Designing an antibody Fv against a transthyretin/hydroxyisourate hydrolase domain

The binder covers a patch of strands, loops and short helical stretches, where small hydrophobic side chains and exposed backbone lie among positively charged residues. The target is a transthyretin/hydroxyisourate hydrolase domain-containing protein from Pseudomonadota, possibly just one domain of it. Every structure and binding effect described here comes from computation rather than experiment.

Target sequence: MQTISVHVVDVANGLVARNMRVDVLFHEAGQWRELVSGTVGGNGLVAAIEGVAEPMGAGRYELRLHVADYYRARGTALPEPAFMDVQVFRFAVADTTRHYHLPVKLTPWGLSCFRGA

Starting Fv: VH: QVQLLESGGKLVKPGGSLRLSCAASGFTYIGDESIWIRQAPGKGLEWISYIGYSSDFKIYADSLMGRFTISRDNAKNSLYLQMNSLRTEDTAVYYCARLDYMVNLWTDEITYETHWGQGTLVTVSS VL: DIVMTQSPLSLPVTPGEPASISCRSSQSLLDGYSNDELEWYLQKPGQSPQLLIYLLSNRMSGVPDRFSGSGSGTDFTLKISRVEAEDAGVYYCMQDIFGKWTFGGGTKVEIK

The predicted pose of the binder on its target:
Amino acid sequence: MQTISVHVVDVANGLVARNMRVDVLFHEAGQWRELVSGTVGGNGLVAAIEGVAEPMGAGRYELRLHVADYYRARGTALPEPAFMDVQVFRFAVADTTRHYHLPVKLTPWGLSCFRGA
Amino acid sequence: QVQLLESGGKLVKPGGSLRLSCAASGFTYIGDESIWIRQAPGKGLEWISYIGYSSDFKIYADSLMGRFTISRDNAKNSLYLQMNSLRTEDTAVYYCARLDYMVNLWTDEITYETHWGQGTLVTVSS
Amino acid sequence: DIVMTQSPLSLPVTPGEPASISCRSSQSLLDGYSNDELEWYLQKPGQSPQLLIYLLSNRMSGVPDRFSGSGSGTDFTLKISRVEAEDAGVYYCMQDIFGKWTFGGGTKVEIK
């Protein structure tokens, strides 16, 4: 049974991106279905995502990061519309016996997301 | 080093108003999340209010019933608490506090930074 | 609303002996709502509260390793392996949920 973890860092401020909303979706029958939503905790992880007991298994996944809402709550002046609003990272799980760690480092103007493990 | 200093505590009559200030100083302090906490004489700690770096995100303890307003002035690196319609049960030492979850971008290690002021006494009495 | 309940309310301890303080929350911190955002504070007489432990079990810089935090779900514990005179004061657990801080009622540790 695979597990997924997400770690989110606000590089612009050198901070954990605490309280950012993060969603995980699974592609099924031509549609994206929400599996779980949570917020980034003080340890940089999203506990709700790590707490998913039964992932959908092999298939296509989508990570949604609510970047603009995070920076607005911190008082960062953003253009309207924001350069990055809700950012998406799509990935696939083929080996259901593996853990998939997704480190995210971001600013209002860009992000890096990759499989870290 | 970040240092926080509360001021403005004094004796006021019931129904009165008072504004508390919390000044922050430090070499590179940005101060992201700010909190007011109070402690009545001989009692425990009670959270009062929170303000994010943005002045638009504020939350208050329900027990305040809308009588207090938190605000900040980032240019002056200062936090404020406007207290109106004061009651005797508002007698307490008022603390400001700030916190950040700092991350070392090389190691991804998280350091929790928290700072508390020394407190300012508010007495509400006839 | 989450309620944090501490026990005991008063804890007299002989120097060199261990001490254990319990904190119980009315809701699980991990139950799909928030992360392990539990903190332990010490307030010495006449001083501001001092953070000892953050994120359940991480000691703040300068906090001796005789302090340890543990727990899961709704039950959390602060342990002091060998109490020293400077450890006297009131200990508070606290949960931070999106900026709303909920303190426990406090545990007064007295050195005999």
């Amino acid at each position: 049974m695979q597990t997924i973890s997400v770690h989110v860092v606000d590089v612009a401020n050198g901070l954990v991106a605490r309280n950012m909303r993060v969603d995980v979706l699974f592609h099924e029958a031509g549609q994206w279905r929400e599996l779980v939503s949570g917020t980034v905790g003080g340890n940089g992880l999203v506990a709700a995502i790590e707490g998913v007991a039964e992932p959908m298994g092999a298939g296509r996944y989508e990570l949604r990061l609510h970047v603009a809402d995070y920076y607005r709550a911190r008082g960062t002046a953003l253009p309207e519309p924001a350069f990055m609003d809700v950012q998406v990272f799509r990935f696939a799980v083929a080996d259901t016996t593996r853990h998939y760690h997704l480190p995210v480092k971001l600013t209002p103007w860009g992000l890096s997301c990759f499989r870290g493990a | 080093q970040v240092q926080l200093l509360e001021s403005g505590g004094k004796l006021v009559k019931p129904g009165g108003s008072l504004r508390l200030s919390c000044a922050a100083s430090g070499f590179t302090y940005i101060g992201d999340e700010s909190i007011w906490i109070r402690q009545a004489p001989g009692k425990g700690l009670e959270w009062i209010s929170y303000i994010g770096y943005s002045s638009d995100f504020k939350i208050y303890a329900d027990s305040l019933m809308g009588r207090f307003t938190i605000s900040r002035d980032n240019a002056k690196n200062s936090l404020y608490l406007q207290m109106n319609s004061l009651r005797t049960e508002d007698t307490a030492v008022y603390y400001c506090a700030r916190l950040d979850y700092m991350v070392n971008l090389w190691t991804d290690e998280i350091t929790y930074e928290t700072h508390w002021g020394q407190g300012t006494l508010v007495t509400v009495s006839s | 609303d989450i309620v944090m309940t501490q026990s005991p309310l008063s804890l007299p301890v002989t120097p060199g002996e261990p001490a254990s303080i319990s904190c119980r929350s009315s809701q699980s911190l991990l139950d799909g709502y928030s992360n392990d955002e539990l903190e332990w504070y010490l307030q010495k007489p006449g001083q501001s509260p001092q953070l000892l432990i953050y994120l359940l079990s991480n000691r703040m810089s300068g906090v001796p390793d005789r302090f340890s935090g543990s727990g899961s779900g709704t039950d959390f514990t602060l342990k002091i392996s060998r109490v020293e005179a400077e450890d006297a004061g009131v200990y508070y657990c606290m949960q931070d949920i999106f900026g709303k801080w909920t303190f426990g009622g406090g545990t007064k540790v007295e050195i005999k």

Binder residues are prefixed H: (heavy chain) or L: (light chain), and target residues have no prefix. Numbering runs sequentially along each chain. At the start, CDR-H3 lies along Gly14, Leu15 and Val16, CDR-H1 and CDR-H2 meet Ala73 to Gly75, and acidic residues from both chains surround Arg18. Each design is made from, and compared with, the reference: the best design so far.

1. Q: Is H:serine 54 to alanine predicted to strengthen or weaken the complex? A: It does neither, and the reference stays. In CDR-H2, the serine rests against Ala73, whereas the alanine meets Gly75. The salt bridge from H:Asp32 to Arg74 also disappears, which suggests that neither it nor the serine hydroxyl is essential.

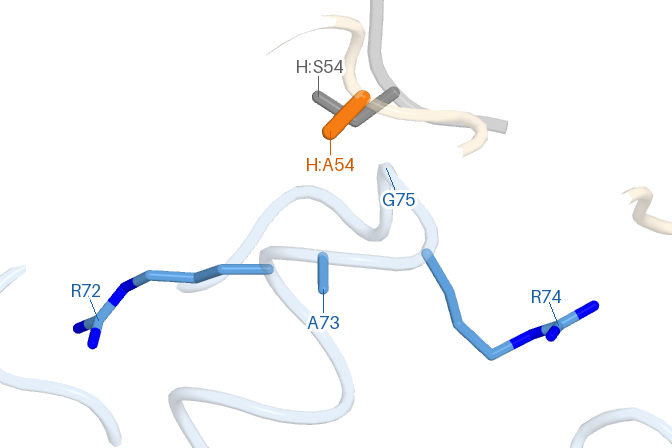
H:serine 54 to alanine beside Arg72 to Gly75, with the old side chain gray, the new one orange and target residues blue. Throughout, dashed lines are the polar contacts of just the one model drawn; some don't hold up in repeat predictions, and the text doesn't count them.

2. Q: Is H:methionine 102 to leucine, with L:phenylalanine 98 to aspartate, an upgrade? A: No, a predicted downgrade. In the reference, the CDR-H3 methionine lies against Leu15 and the CDR-L3 phenylalanine against Thr39. The variant cannot be placed reliably. Replacing an aromatic contact with a charge may be costly, but the two mutations are not separated here.

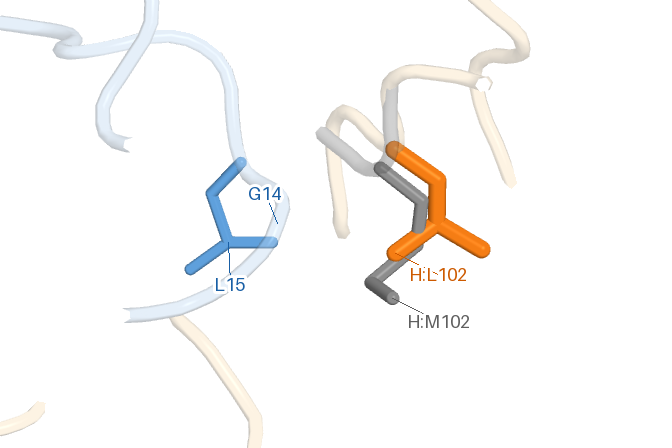
H:methionine 102 to leucine, with Gly14 and Leu15.

3. Q: Give me a call on H:glycine 52 to asparagine: keep, cut, or indifferent? A: Cut; predicted binding worsens. This CDR-H2 glycine has no lasting contact to lose, and the variant's position on the target is uncertain, so contacts offer no explanation.

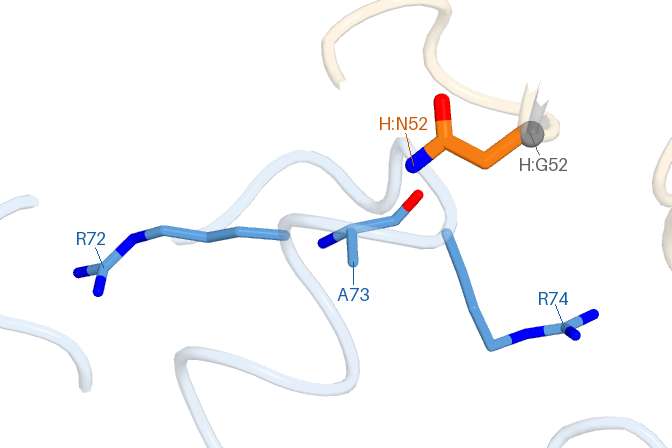
H:glycine 52 to asparagine, overlaid on the earlier pose near Arg72, Ala73 and Arg74.

4. Q: Do H:tyrosine 101 to proline and H:methionine 102 to serine strengthen or weaken the modelled complex? A: They weaken it. The tyrosine sits against Val16, Arg18 and Gly42 and shares a backbone hydrogen bond with Val16, while the methionine covers Leu15. No dependable pose emerges for the variant. Proline lacks a backbone amide hydrogen and serine offers little nonpolar surface, so either could unsettle CDR-H3.

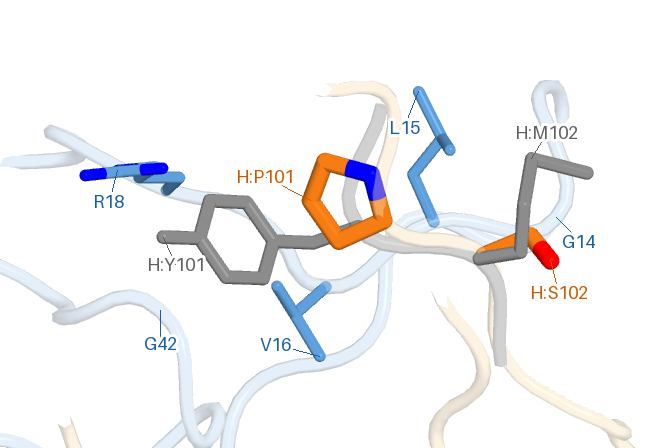
H:tyrosine 101 to proline and H:methionine 102 to serine, with Gly14 to Val16, Arg18 and Gly42.

5. Q: Is H:leucine 99 to phenylalanine, with H:methionine 102 to leucine, an upgrade? A: Yes, a large predicted upgrade, and the new reference. H:Phe99 only grazes Arg18, as the leucine did, and H:Leu102 brushes Gly14 and Leu15 in place of methionine's firmer contact with Leu15. The gains lie elsewhere: L:Tyr33 reaches Arg21 and Thr39, and L:Asn35 hydrogen-bonds to the Thr39 backbone, although H:Asp32 loses its bridge to Arg74. The pair may reshape CDR-H3 and reseat the Fv, but neither mutation earns the credit alone.

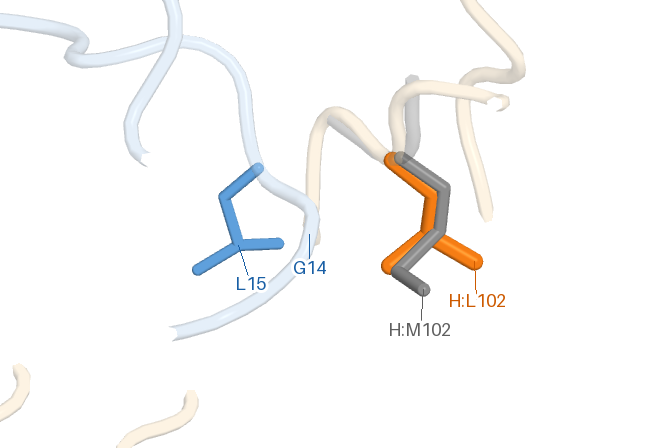
H:methionine 102 to leucine, with Gly14 and Leu15.

6. Q: Keep, cut, or indifferent on H:glycine 52 to asparagine plus H:serine 54 to alanine? A: Keep; predicted binding improves, and this becomes the reference. H:Asn52 now skims Ala73. Where the serine touched Gly75, H:Ala54 nestles against Ala73 with a backbone-to-backbone hydrogen bond. H:Glu33 gains a hydrogen bond to Asn19, H:Tyr53 meets Gly75 and H:Phe99 settles against Arg18, while L:Tyr33 leaves Thr39 and L:Phe98 leaves Asn19. Neither mutation helped singly in the starting design, so the benefit probably depends on their pairing or on the altered CDR-H3.

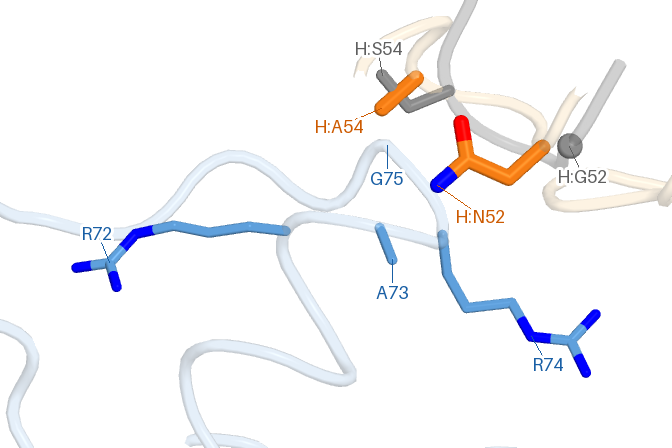
H:glycine 52 to asparagine and H:serine 54 to alanine, with Arg72 to Gly75.

7. Q: Are L:tyrosine 33 to asparagine and L:glutamate 37 to proline expected to strengthen or weaken the complex? A: They weaken it greatly. In CDR-L1, the tyrosine lies against Ser37 and Gly38, while the glutamate forms a salt bridge with Arg18, touches Gly41 and hydrogen-bonds to the Gly42 backbone. Neither replacement holds a contact. Losing the glutamate is the likelier cause, since proline can supply neither its charge nor its side-chain hydrogen bond.

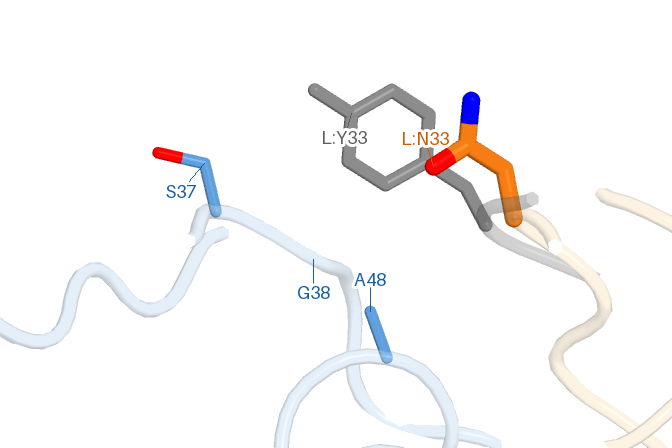
L:tyrosine 33 to asparagine, with Ser37, Gly38 and Ala48.

8. Q: Is the set of H:tyrosine 101 to glycine, H:leucine 105 to lysine, L:leucine 30 to threonine and L:tyrosine 33 to phenylalanine an upgrade? A: No, a large predicted downgrade. The variant has no trustworthy pose. Glycine removes the ring that spans Val16, Arg18 and Gly42, and lysine puts a charge where leucine meets hydrophobic Val11. Both are plausible culprits. The CDR-L1 changes look milder: L:Leu30 makes no regular contact, and phenylalanine retains the ring that faces Ser37 and Gly38.

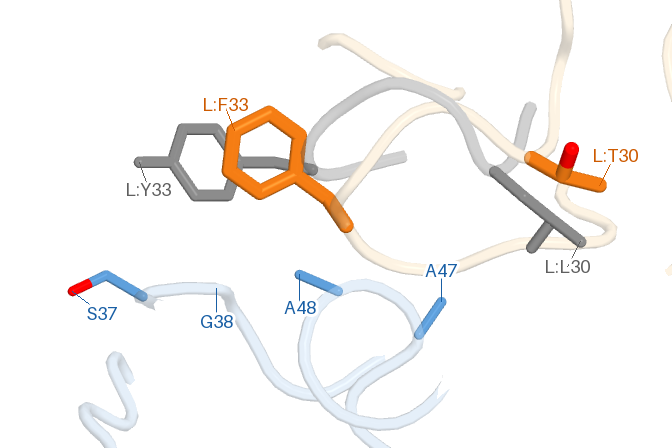
L:tyrosine 33 to phenylalanine and L:leucine 30 to threonine, overlaid on the earlier pose near Ser37, Gly38, Ala47 and Ala48.

9. Q: What is the call on L:glycine 99 to asparagine: keep, cut, or indifferent? A: Keep; predicted binding improves, giving a new reference. The CDR-L3 glycine hardly reaches Arg18, whereas asparagine hydrogen-bonds to both Arg18 and Asn19. Its small amide, both donor and acceptor, seems well matched to this polar spot, apparently outweighing the lost contacts of L:Tyr33 with Ser37 and L:Phe98 with Thr39.

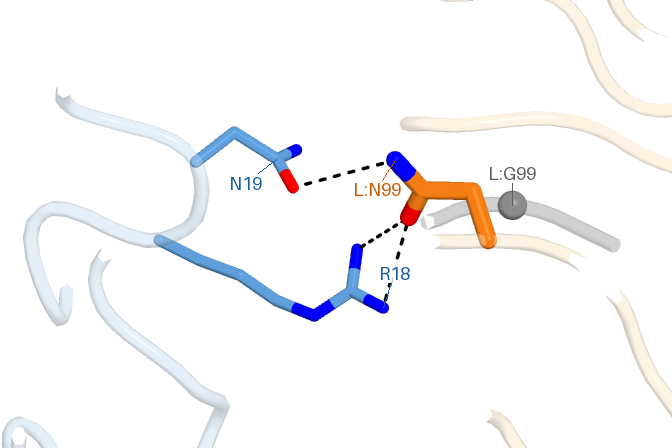
L:glycine 99 to asparagine, with Arg18 and Asn19.

10. Q: Do H:glycine 31 to alanine and H:alanine 54 to valine strengthen or weaken the predicted complex? A: They weaken it, so the reference stands. In CDR-H1, H:Ala31 preserves glycine's backbone hydrogen bond to Arg74 and adds contact with that residue. H:Val54 still touches Ala73 but loses the backbone hydrogen bond. The branched side chain may hold the two backbones apart, though it is not tested alone.

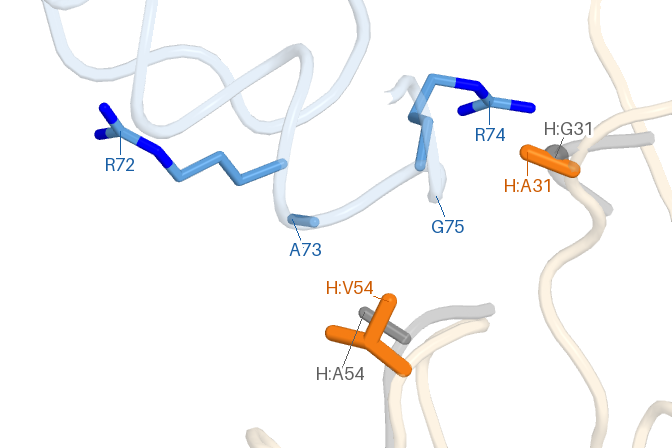
H:glycine 31 to alanine and H:alanine 54 to valine, with Arg72 to Gly75.

11. Q: Is L:tyrosine 33 to asparagine, with L:asparagine 35 to aspartate, an upgrade? A: No, a predicted downgrade. L:Asn35 hydrogen-bonds to the backbones of Thr39 and Ala47 and rests against Gly41 and Ala47; aspartate merely brushes Asn43 and Ala47. L:Asn33 trades tyrosine's faint touch on Ala47 for scattered, equally faint contacts. Aspartate's side chain cannot donate hydrogen bonds to backbone carbonyls, which may explain the loss.

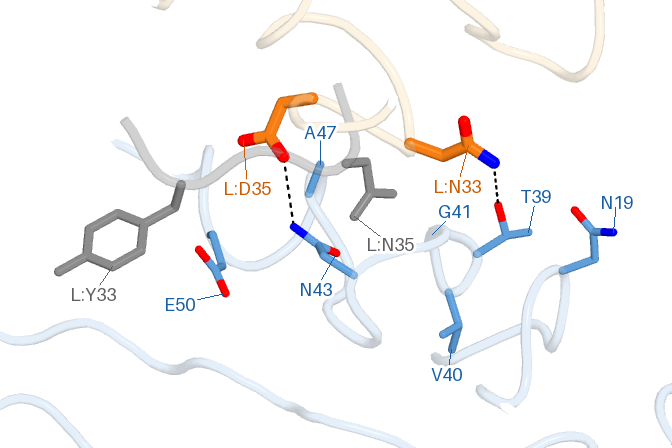
L:tyrosine 33 to asparagine and L:asparagine 35 to aspartate, with surrounding residues including Thr39, Gly41, Asn43 and Ala47.

12. Q: Keep, cut, or indifferent on H:tyrosine 50 to asparagine, H:leucine 102 to glutamate, H:leucine 105 to arginine and L:tyrosine 33 to tryptophan together? A: Cut; predicted binding worsens sharply. In the reference, H:Tyr50 hydrogen-bonds to Asn19, H:Leu102 skims Gly14 and Leu15, H:Leu105 meets Val11 and Gly14, and L:Tyr33 grazes Ala47. The variant's placement is unresolved. Charges facing the nonpolar patch are a reasonable suspect, but blame cannot be assigned.

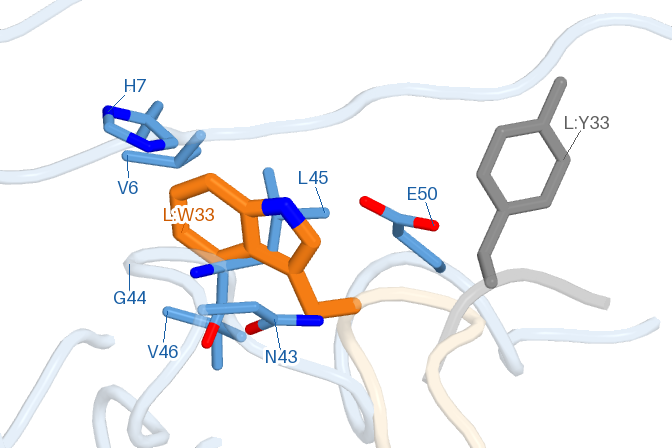
L:tyrosine 33 to tryptophan, overlaid on the earlier pose near Val6, His7, Asn43 to Val46 and Glu50.

13. Q: Is L:aspartate 31 to tyrosine predicted to strengthen or weaken the complex? A: It weakens it. The aspartate makes no persistent contact, while the tyrosine leans on Ala47. L:Glu37 gains contact with Gly41, but L:Asn35 loses both Gly41 and its hydrogen bond to the Ala47 backbone. In this version of CDR-L1, the new ring seems to disturb more than it adds.

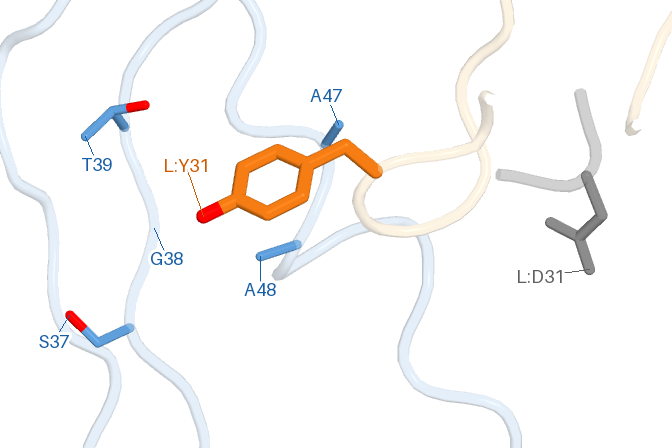
L:aspartate 31 to tyrosine, with the old binder overlaid on the new pose near Ser37 to Thr39, Ala47 and Ala48.

14. Q: Is H:tyrosine 50 to arginine, with H:tyrosine 101 to phenylalanine, an upgrade? A: No, a large predicted downgrade. H:Phe101 retains the tyrosine's contacts, including the Val16 backbone bond. H:Arg50, however, gives up the hydrogen bond to Asn19 and brings positive charge close to Arg18. H:Phe99 loses its contact with Arg18, L:Asn99 its hydrogen bond to it, and H:Glu33 its salt bridge with Arg74. Repulsion is the most plausible cause.

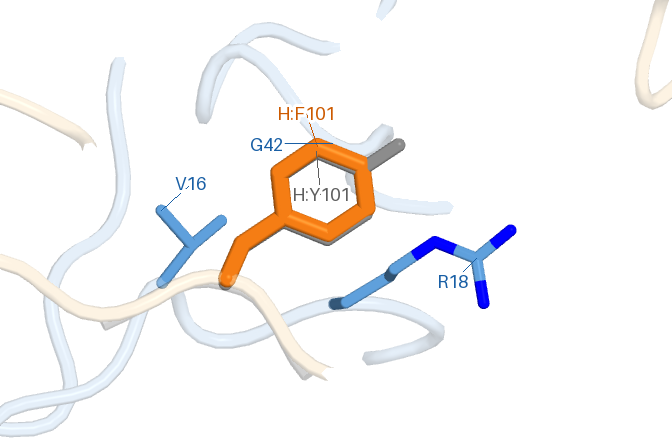
H:tyrosine 101 to phenylalanine, with Val16, Arg18 and Gly42.

15. Q: Give me a call on L:asparagine 35 to serine plus L:asparagine 99 to tyrosine: keep, cut, or indifferent? A: Cut; predicted binding is far worse. Serine loses the asparagine's hold on Thr39, Gly41 and Ala47. Tyrosine lies against Asn19 but no longer hydrogen-bonds to it or to Arg18. Gains elsewhere, including a backbone hydrogen bond from H:Leu105 to Lys105, do not compensate. One replacement may be too short and the other too bulky.

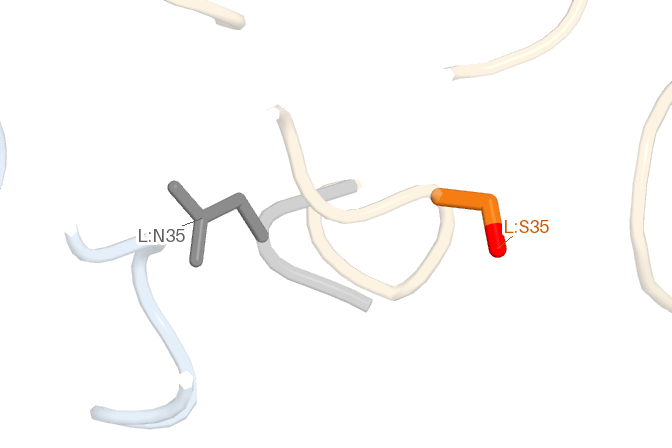
L:asparagine 35 to serine, with the old binder overlaid on the new pose and no target residue near enough to draw.

16. Q: Do H:glycine 31 to proline and L:serine 34 to valine strengthen or weaken the modelled complex? A: They do neither, and the reference is unchanged. Proline keeps the backbone hydrogen bond to Arg74 and adds contact with Asn13 and Arg74. Valine brushes Ala47, where serine had no stable partner. L:Asp36 gains a hydrogen bond to Asn43, while L:Asn35 loses Gly41 and its bond to Ala47. Gains and losses appear to cancel.

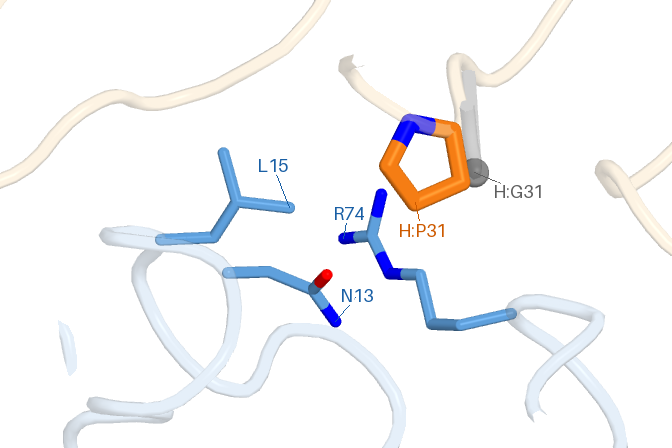
H:glycine 31 to proline, with Asn13, Leu15 and Arg74.

17. Q: Is the set of H:aspartate 100 to leucine, L:aspartate 31 to tyrosine, L:tyrosine 33 to asparagine and L:tryptophan 101 to histidine an upgrade? A: Yes, a predicted upgrade, and the new reference. H:Leu100 gives up aspartate's salt bridge with Arg74 but stays against Leu15, a natural hydrophobic partner. L:Asn33 grazes Ala48 where tyrosine grazed Ala47, L:31 and L:101 have no consistent contact before or after, and L:Asn35 loses its bond to Ala47. The leucine is an appealing explanation, but it is not isolated. L:Tyr31, unfavorable alone, is carried forward in this company.

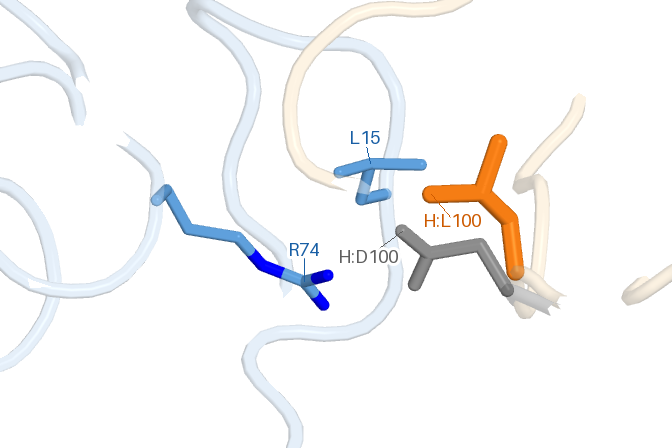
H:aspartate 100 to leucine, with Leu15 and Arg74.

Design 17 is the best overall, with a confidently modelled interface and far better predicted binding than the start. It combines the mutations of designs 5, 6, 9 and 17.

Final Fv: VH: QVQLLESGGKLVKPGGSLRLSCAASGFTYIGDESIWIRQAPGKGLEWISYINYASDFKIYADSLMGRFTISRDNAKNSLYLQMNSLRTEDTAVYYCARFLYLVNLWTDEITYETHWGQGTLVTVSS VL: DIVMTQSPLSLPVTPGEPASISCRSSQSLLYGNSNDELEWYLQKPGQSPQLLIYLLSNRMSGVPDRFSGSGSGTDFTLKISRVEAEDAGVYYCMQDIFNKHTFGGGTKVEIK

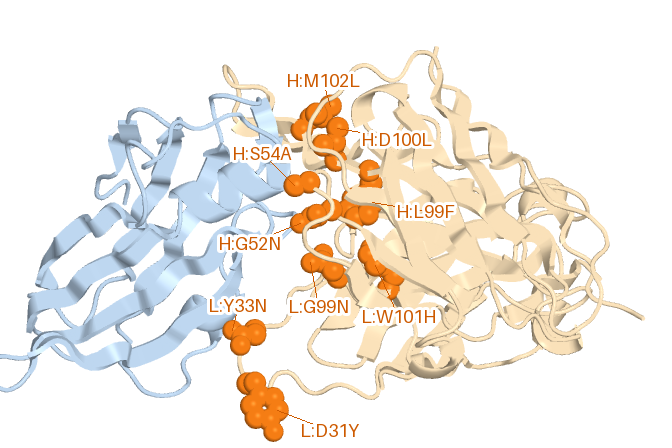
The whole final complex, with the target pale blue, the binder pale orange and side chains that differ from the start as orange spheres.

The predictions favor surrounding Arg18 with acidic and hydrogen-bonding partners: salt bridges from H:Glu33, L:Glu37 and L:Asp96, and an amide at L:99 that also reaches Asn19. Aromatic rings at H:99 and H:101 flank the same arginine.

Along Val9, Val11, Leu15 and Val16, they favor a largely hydrophobic CDR-H3, with H:Leu100, H:Val103, H:Leu105 and H:Ile110 making contact. H:Tyr101 and H:Val103 pair with the target's backbone, and H:Asp108 meets Lys105. At the edges, they favor small H:Ala54 against Ala73, H:Tyr53 against Arg74 and Gly75, L:Leu55 against Gly42 and Asn43, and asparagine at L:35. Individual salt bridges to Arg74 appear negotiable, although H:Glu33 retains one.

The predictions argue against positive charge near Arg18, charges at H:102 or H:105, removal of the H:101 ring or the L:37 glutamate, and extra bulk at H:54 or L:99. These warnings are inferences from combined mutations, and the same mutation can fare differently as its neighbors change.